# Design review of a nanobody against a Lactobacillus LytTR family protein

An aspartate on a beta strand, close to a cluster of hydrophobic side chains, marked the site on the target, a LytTR family DNA-binding domain-containing protein from Lactobacillus. All structures and binding effects described here were predicted by computation, and none was measured.

Target sequence: MIPVKYQDIYSLEVASRETNIYTENQQFSYHDRLSNMKANLPNYFIEASRSAIFNFNYIDHLELLDNWLIDVVLTNNYRIQISRRNIRNLKERLGI

Starting nanobody sequence: EVQLVESGGGLVQAGGSLRLSCVASGITLGNYPMAWYRQPPGNERDWVATIIKRGTFYADSVKGRFTVSRDNAKNTLYLQMNSLEPEDTATYYCWDFGNSIWGQGTLVTVSS

Predicted structure:
């Protein structure tokens, strides 16, 4: 059982055999793999890479990098690097 | 229940301006990503503009002419449309990414 509401989750990241769950002010380690959790996440979560998923409702801004790369900065100031294979999906989800 | 209601459309001469509004109820818009789309008669919906907390993005066809903004006190998303062209004729919709919902649309007709 995840200890927080999905809507309060800002991002999820792989941490060894667990998943780190980040909210506005807190971090939790949850004993499950991110890959297992993905199927149950609401549709407002966007895969950033194999190791990270974020809640696009909390996007603060995008930082455009060289070679068409994009970082997403969330409203809790976390920076999430978007892997090359996920850039198109990010753009499509945001309508850009 | 979450609802988006667009207004402000109408008939305007080419070169004119309109400001569209999208009032949200059942949710607080806050800084959540929102977008405007439009559907020209007989065509599919096209993306127009997106707003996030610190950023706006525009389709090439409207850059420099349209401005998306919001007023959190009124829970309202805006689209200021200047230098309107007949090709801007469409039903305009606001879109809430988080809830995947559309408004009912507001018709903009630009006459030459």
């Amino acid at each position: 059982m995840i200890p927080v509401k999905y809507q309060d989750i800002y991002s999820l990241e792989v941490a060894s055999r667990e998943t780190n769950i980040y909210t506005e002010n807190q971090q939790f380690s949850y004993h499950d793999r991110l890959s297992n959790m993905k199927a149950n996440l609401p549709n407002y979560f966007i895969e950033a890479s194999r190791s990270a998923i974020f809640n696009f409702n909390y996007i603060d801004h995008l930082e455009l990098l060289d070679n068409w790369l994009i970082d997403v900065v969330l409203t809790n100031n976390y920076r999430i690097q978007i892997s090359r294979r996920n850039i198109r999906n990010l753009k499509e989800r945001l309508g850009i | 229940e979450v609802q988006l209601v667009e207004s402000g459309g109408g008939l305007v001469q080419a070169g004119g301006s309109l400001r569209l509004s999208c009032v949200a109820s059942g949710i607080t818009l806050g800084n959540y990503p929102m977008a405007w789309y439009r559907q020209p008669p007989g065509n599919e919906r096209d993306w127009v503009a997106t707003i996030i907390k610190r950023g706006t993005f525009y389709a090439d066809s409207v850059k420099g002419r349209f401005t998306v903004s919001r007023d959190n006190a009124k829970n309202t998303l805006y689209l200021q449309m200047n230098s309107l062209e007949p090709e801007d004729t469409a039903t305009y919709y606001c879109w809430d990414f988080g809830n995947s919902i559309w408004g009912q649309g507001t018709l903009v007709t630009v006459s030459s």

Numbering runs sequentially along each chain, without an antibody scheme. At the start, the nanobody's second binding loop, CDR2, lay against that aspartate, Asp60, and its neighbors. CDR1 sat by target Asn57, CDR3 reached target Phe56, Arg93 and Leu94, and framework Trp47 covered target Gly95 and Ile96. Each round altered the best design so far, and all substitutions were in the nanobody.

1. Taken alone, glycine 55 to serine was predicted to weaken binding relative to the starting design. This CDR2 glycine had no consistent contact with the target, and the variant could not be placed reliably, so the contacts did not explain the loss. Glycine stayed.

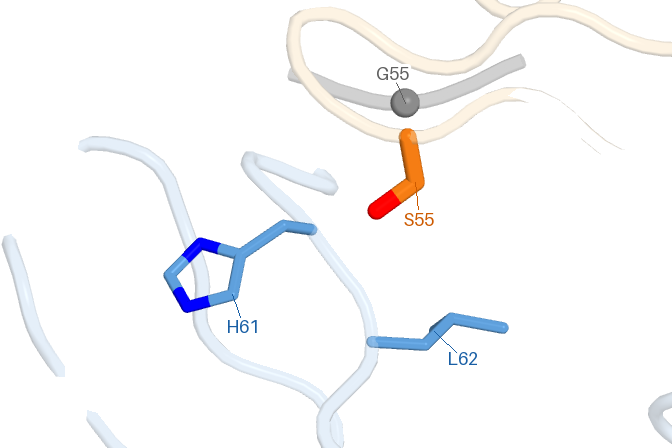
Glycine 55 to serine, with the old residue in gray, the new one in orange, and target His61 and Leu62 in blue. Dashes in these pictures mark polar contacts in a single prediction; the description keeps to bonds found in a majority of the models.

2. What isoleucine 52 to histidine did was sharply reduce predicted binding. The CDR2 isoleucine had rested against target Ile59 and His61, whereas the variant found no dependable binding arrangement and was dropped. A polar ring was probably a poor replacement for an aliphatic side chain here.

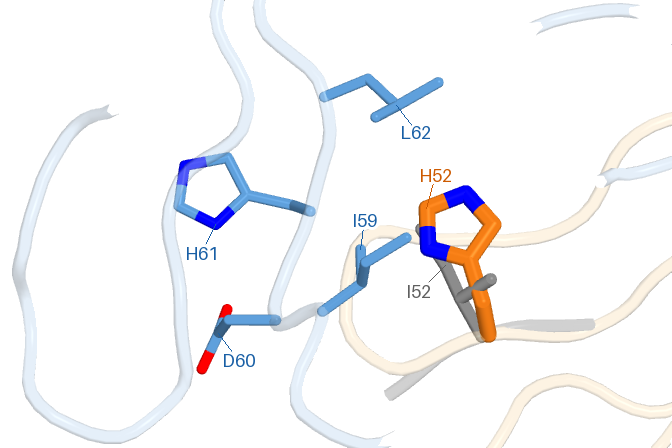
Isoleucine 52 to histidine, overlaid on the earlier design's pose, with target Ile59, Asp60, His61 and Leu62.

3. With glycine 98 changed to leucine, modelled binding appeared essentially unaffected. The CDR3 glycine had only grazed target Asn43, Tyr44, Phe56 and Asn57, while leucine settled against Asn57. A hydrocarbon beside that polar amide seemed to offer little, and it was not kept.

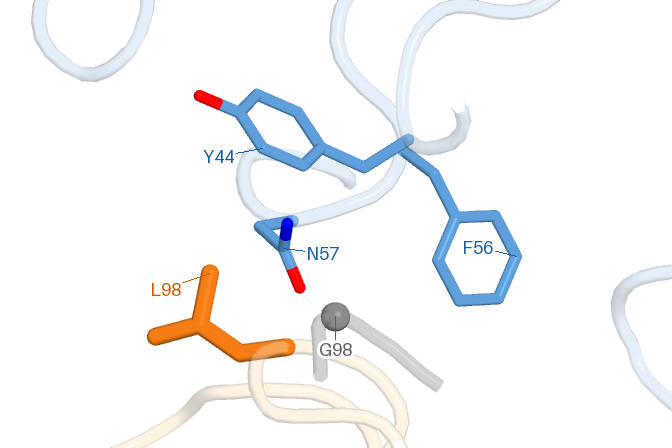
Glycine 98 to leucine, with target Tyr44, Phe56 and Asn57.

4. The phenylalanine 57 to leucine variant was expected to bind far less tightly than the best design so far. The CDR2 ring had lain against target Leu62 and Ile96, and without it the nanobody's placement became uncertain. Hydrophobicity alone was apparently insufficient, suggesting that the ring's size or flat face mattered.

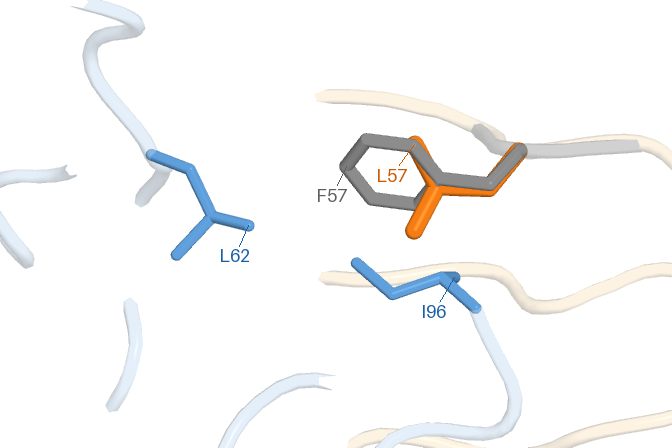
Phenylalanine 57 to leucine, overlaid on the earlier design's pose, with target Leu62 and Ile96.

5. Once phenylalanine 57 was changed to glutamate, computed affinity was much lower. Again no reliable complex emerged. A carboxylate beside target Leu62 and Ile96 would probably shed water without gaining a polar partner. Phenylalanine was retained.

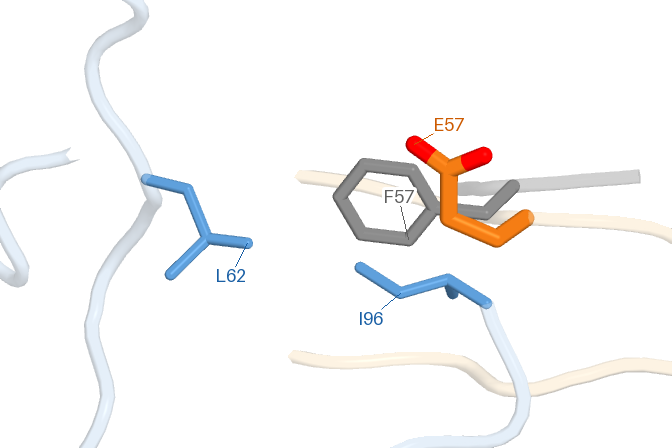
Phenylalanine 57 to glutamate, with target Leu62 and Ile96.

6. For lysine 53 to valine, the predicted effect on binding was about neutral. The CDR2 lysine had formed a salt bridge with target Asp60, and valine kept contact with that residue without the charge pairing. The bridge therefore seemed to bring little net benefit. Valine was not adopted.

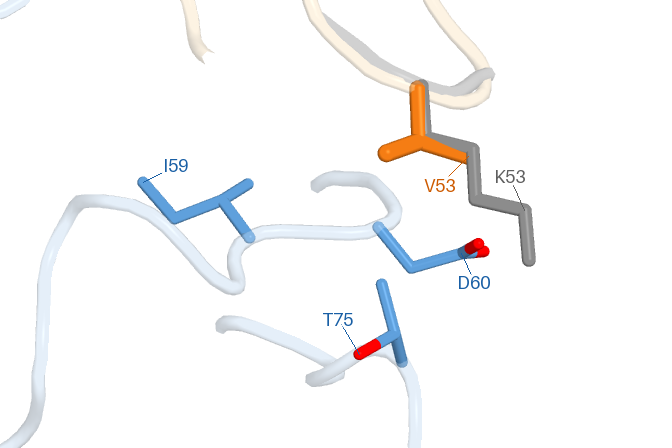
Lysine 53 to valine, with target Ile59, Asp60 and Thr75.

7. On its own, proline 33 to alanine was predicted to loosen binding greatly. The CDR1 proline had sat against target Phe56 and Asn57, and the variant could not be positioned with confidence. Proline may have supplied both a nonpolar surface and a restrained backbone, and it stayed.

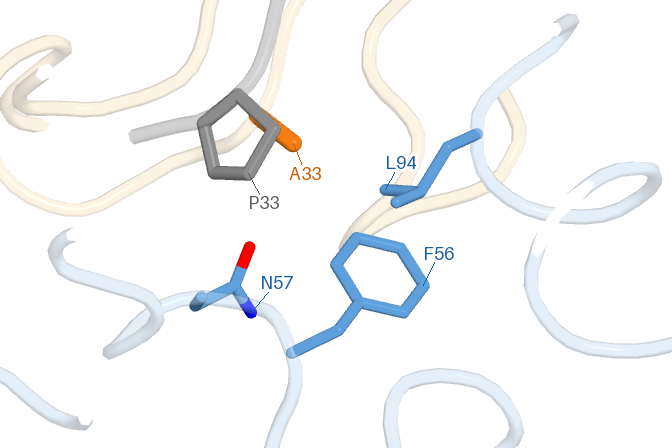
Proline 33 to alanine, with target Phe56, Asn57 and Leu94.

8. What glycine 55 to serine and glycine 98 to serine did together was boost predicted binding. Where the glycines had made little contact, Ser55 hydrogen-bonded to the backbone of target Leu62, and Ser98 to target Asn57. Nanobody Thr50 also gained contact with target Ile96, while nanobody Pro33 drew away from target Asn57. Both serines were carried forward. Since Ser55 alone had fared worse, the gain seemed to require Ser98, by itself or in combination.

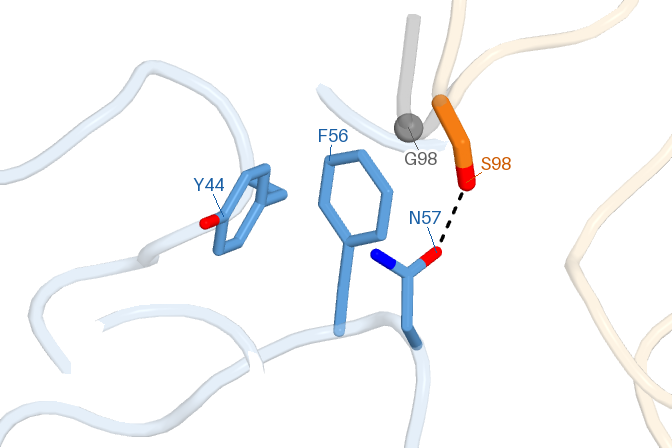
Glycine 98 to serine, with target Tyr44, Phe56 and Asn57.

9. In the presence of isoleucine 52 to leucine, modelled binding appeared enhanced over the two-serine design. The side chain's contact shifted from target Ile59 to Leu62. Leucine is as large and nonpolar as isoleucine but branches farther from the backbone, which probably suited this hydrophobic surface better. This became the best design so far.

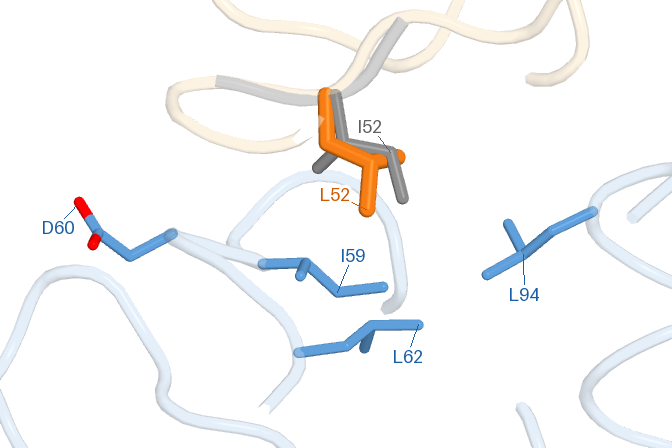
Isoleucine 52 to leucine, with target Ile59, Asp60, Leu62 and Leu94.

10. The serine 98 to glycine variant was expected to bind much less tightly. The hydrogen bond to target Asn57 vanished, leaving only glancing contact with it and target Tyr44. A hydrogen bond gained between nanobody Trp47 and the target Gly95 backbone, and contact between nanobody Leu52 and target Ile59, did not compensate. Because leucine had added nothing here earlier, the hydroxyl probably mattered more than filling space. Ser98 stayed.

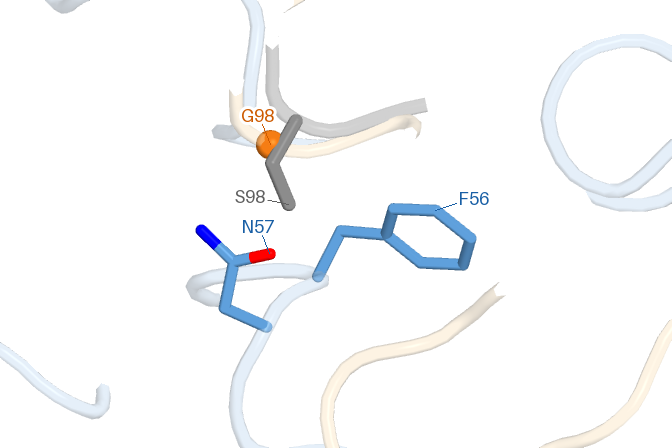
Serine 98 to glycine, with target Phe56 and Asn57.

11. Once tyrosine 32 was changed to asparagine, computed affinity fell steeply. The CDR1 tyrosine had leaned on target Asn57, which the shorter replacement scarcely reached. Loss of the ring's broad surface was the likely cause, and the substitution was discarded.

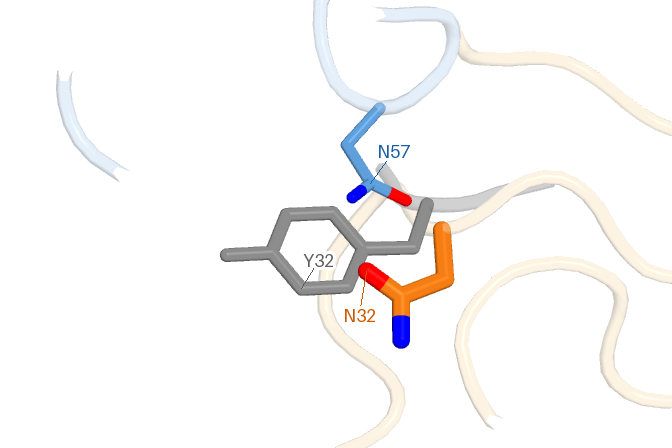
Tyrosine 32 to asparagine, with target Asn57.

12. For tyrosine 32 to phenylalanine, the computed effect on binding was close to nil. Either ring lay against target Asn57. Together with the previous round, this suggested that the ring mattered and its hydroxyl was dispensable. Tyrosine remained.

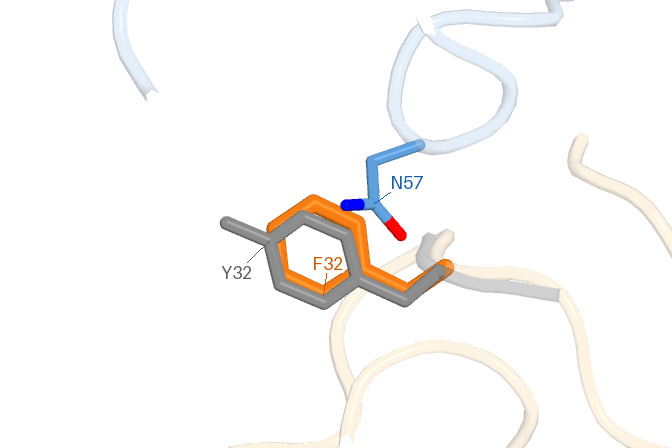
Tyrosine 32 to phenylalanine, with target Asn57.

13. Taken alone, the arginine 54 to lysine variant was predicted to bind about as tightly as the best design so far. At this CDR2 position, lysine preserved the salt bridge and the backbone-to-backbone hydrogen bond with target Asp60, but lost contact with target His61. That contact seemed to count for little. Arginine was retained.

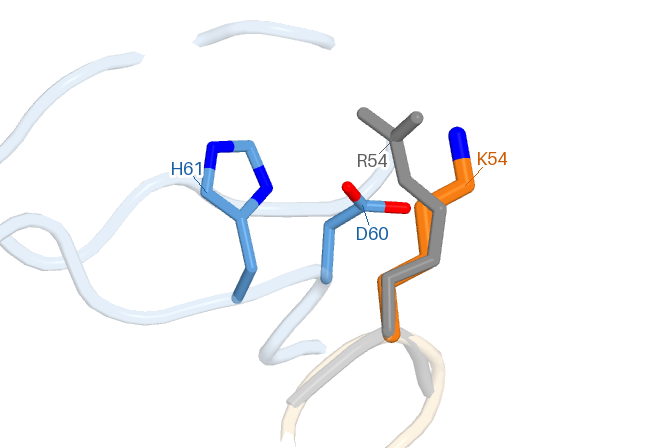
Arginine 54 to lysine, with target Asp60 and His61.

14. What lysine 53 to arginine did was reduce predicted binding. Both residues touched target Asp60 and paired with its charge, and nanobody Trp47 gained a hydrogen bond to the target Gly95 backbone, so the contacts left the decline unexplained. The bulkier group may have been harder to accommodate, and it was dropped.

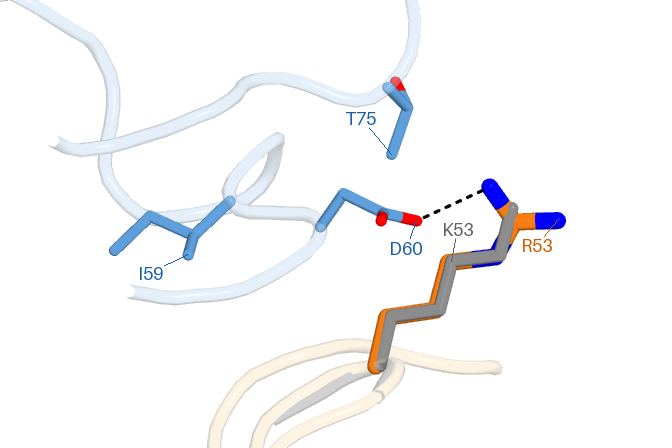
Lysine 53 to arginine, with target Ile59, Asp60 and Thr75.

15. With lysine 53 changed to glycine, modelled binding appeared stronger. Glycine gave up the salt bridge and only brushed target Ile59 and Asp60. Nanobody Trp47 gained the hydrogen bond to the target Gly95 backbone and Leu52 reached target Leu94, while nanobody Arg54 and Ser55 lost close packing with target Asp60 and His61, respectively. With valine neutral and arginine unfavorable, reduced bulk or a freer backbone may have let CDR2 settle better. Glycine was carried forward.

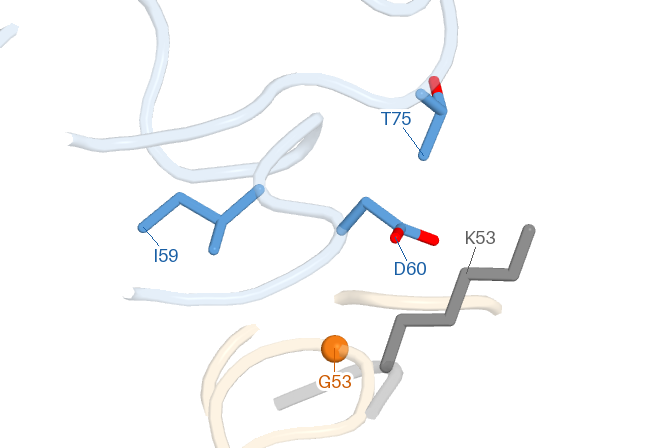
Lysine 53 to glycine, with target Ile59, Asp60 and Thr75.

16. The leucine 29 to phenylalanine variant was expected to bind about as well as the best design so far. Neither side chain at this CDR1 position made lasting contact with the target, which probably explained the indifference. Leucine stayed.

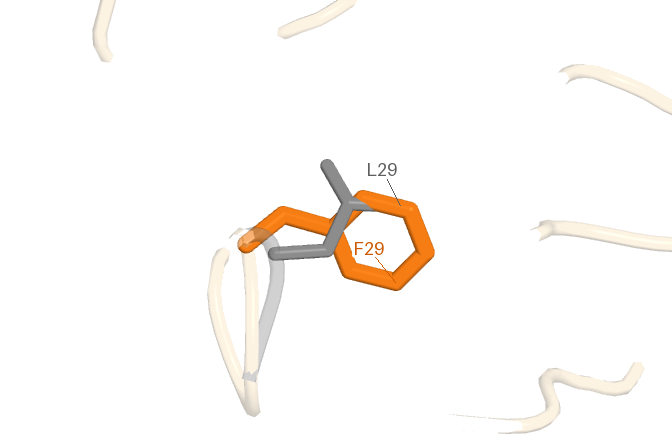
Leucine 29 to phenylalanine, with no target residue near enough to be drawn.

17. Once phenylalanine 97 was changed to aspartate, predicted affinity was lower. The CDR3 ring had spanned target Phe56, Arg93 and Leu94. Aspartate still touched Phe56 and formed a salt bridge with Arg93, but lost Leu94, and nanobody Trp47 parted from target Gly95 and Ile96. Nanobody Asn31 gained a hydrogen bond to the target Ile59 backbone, and Ser55 regained target His61. These gains apparently could not replace the lost contacts, and phenylalanine was kept.

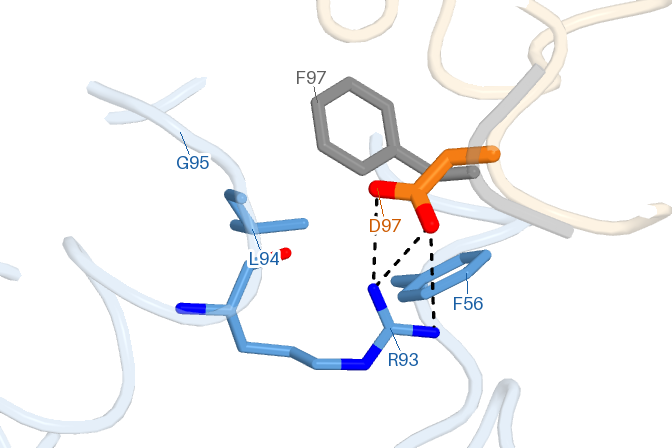
Phenylalanine 97 to aspartate, with target Phe56, Arg93, Leu94 and Gly95.

The best design overall came from round 15 and combined isoleucine 52 to leucine, lysine 53 to glycine, glycine 55 to serine and glycine 98 to serine. It was predicted to bind far better than the start, with a confidently modelled interface.

Final sequence: EVQLVESGGGLVQAGGSLRLSCVASGITLGNYPMAWYRQPPGNERDWVATILGRSTFYADSVKGRFTVSRDNAKNTLYLQMNSLEPEDTATYYCWDFSNSIWGQGTLVTVSS

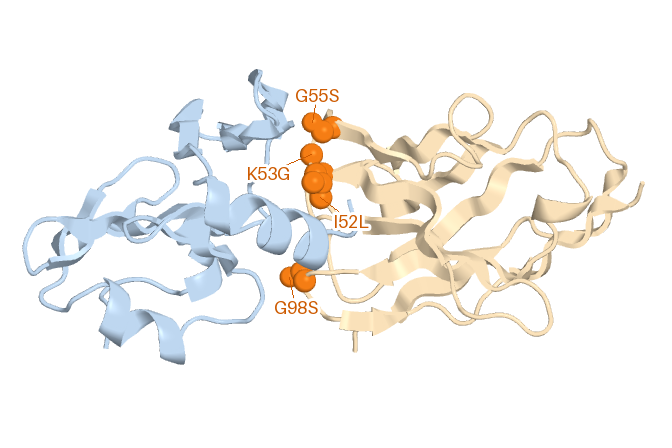
The whole final complex, with the target in pale blue, the nanobody in pale orange, and side chains that differ from the start as orange spheres.

The predictions favored closely fitted nonpolar side chains over target Phe56, Leu62, Leu94 and Ile96: proline at nanobody position 33, leucine at 52, and phenylalanine at 57 and 97. Nanobody Trp47 and Thr50 also met this surface but were never varied. Target Asn57 was best served by an aromatic ring at nanobody position 32 and a hydrogen-bonding serine at 98. Target Asp60 paired with either arginine or lysine at 54, while 53 did best as glycine. Nanobody Ser55 bonded to the target backbone, though it showed no benefit alone. The predictions argued against histidine at 52, alanine at 33, arginine at 53, and removing the ring at 32, 57 or 97, the last even in exchange for a salt bridge.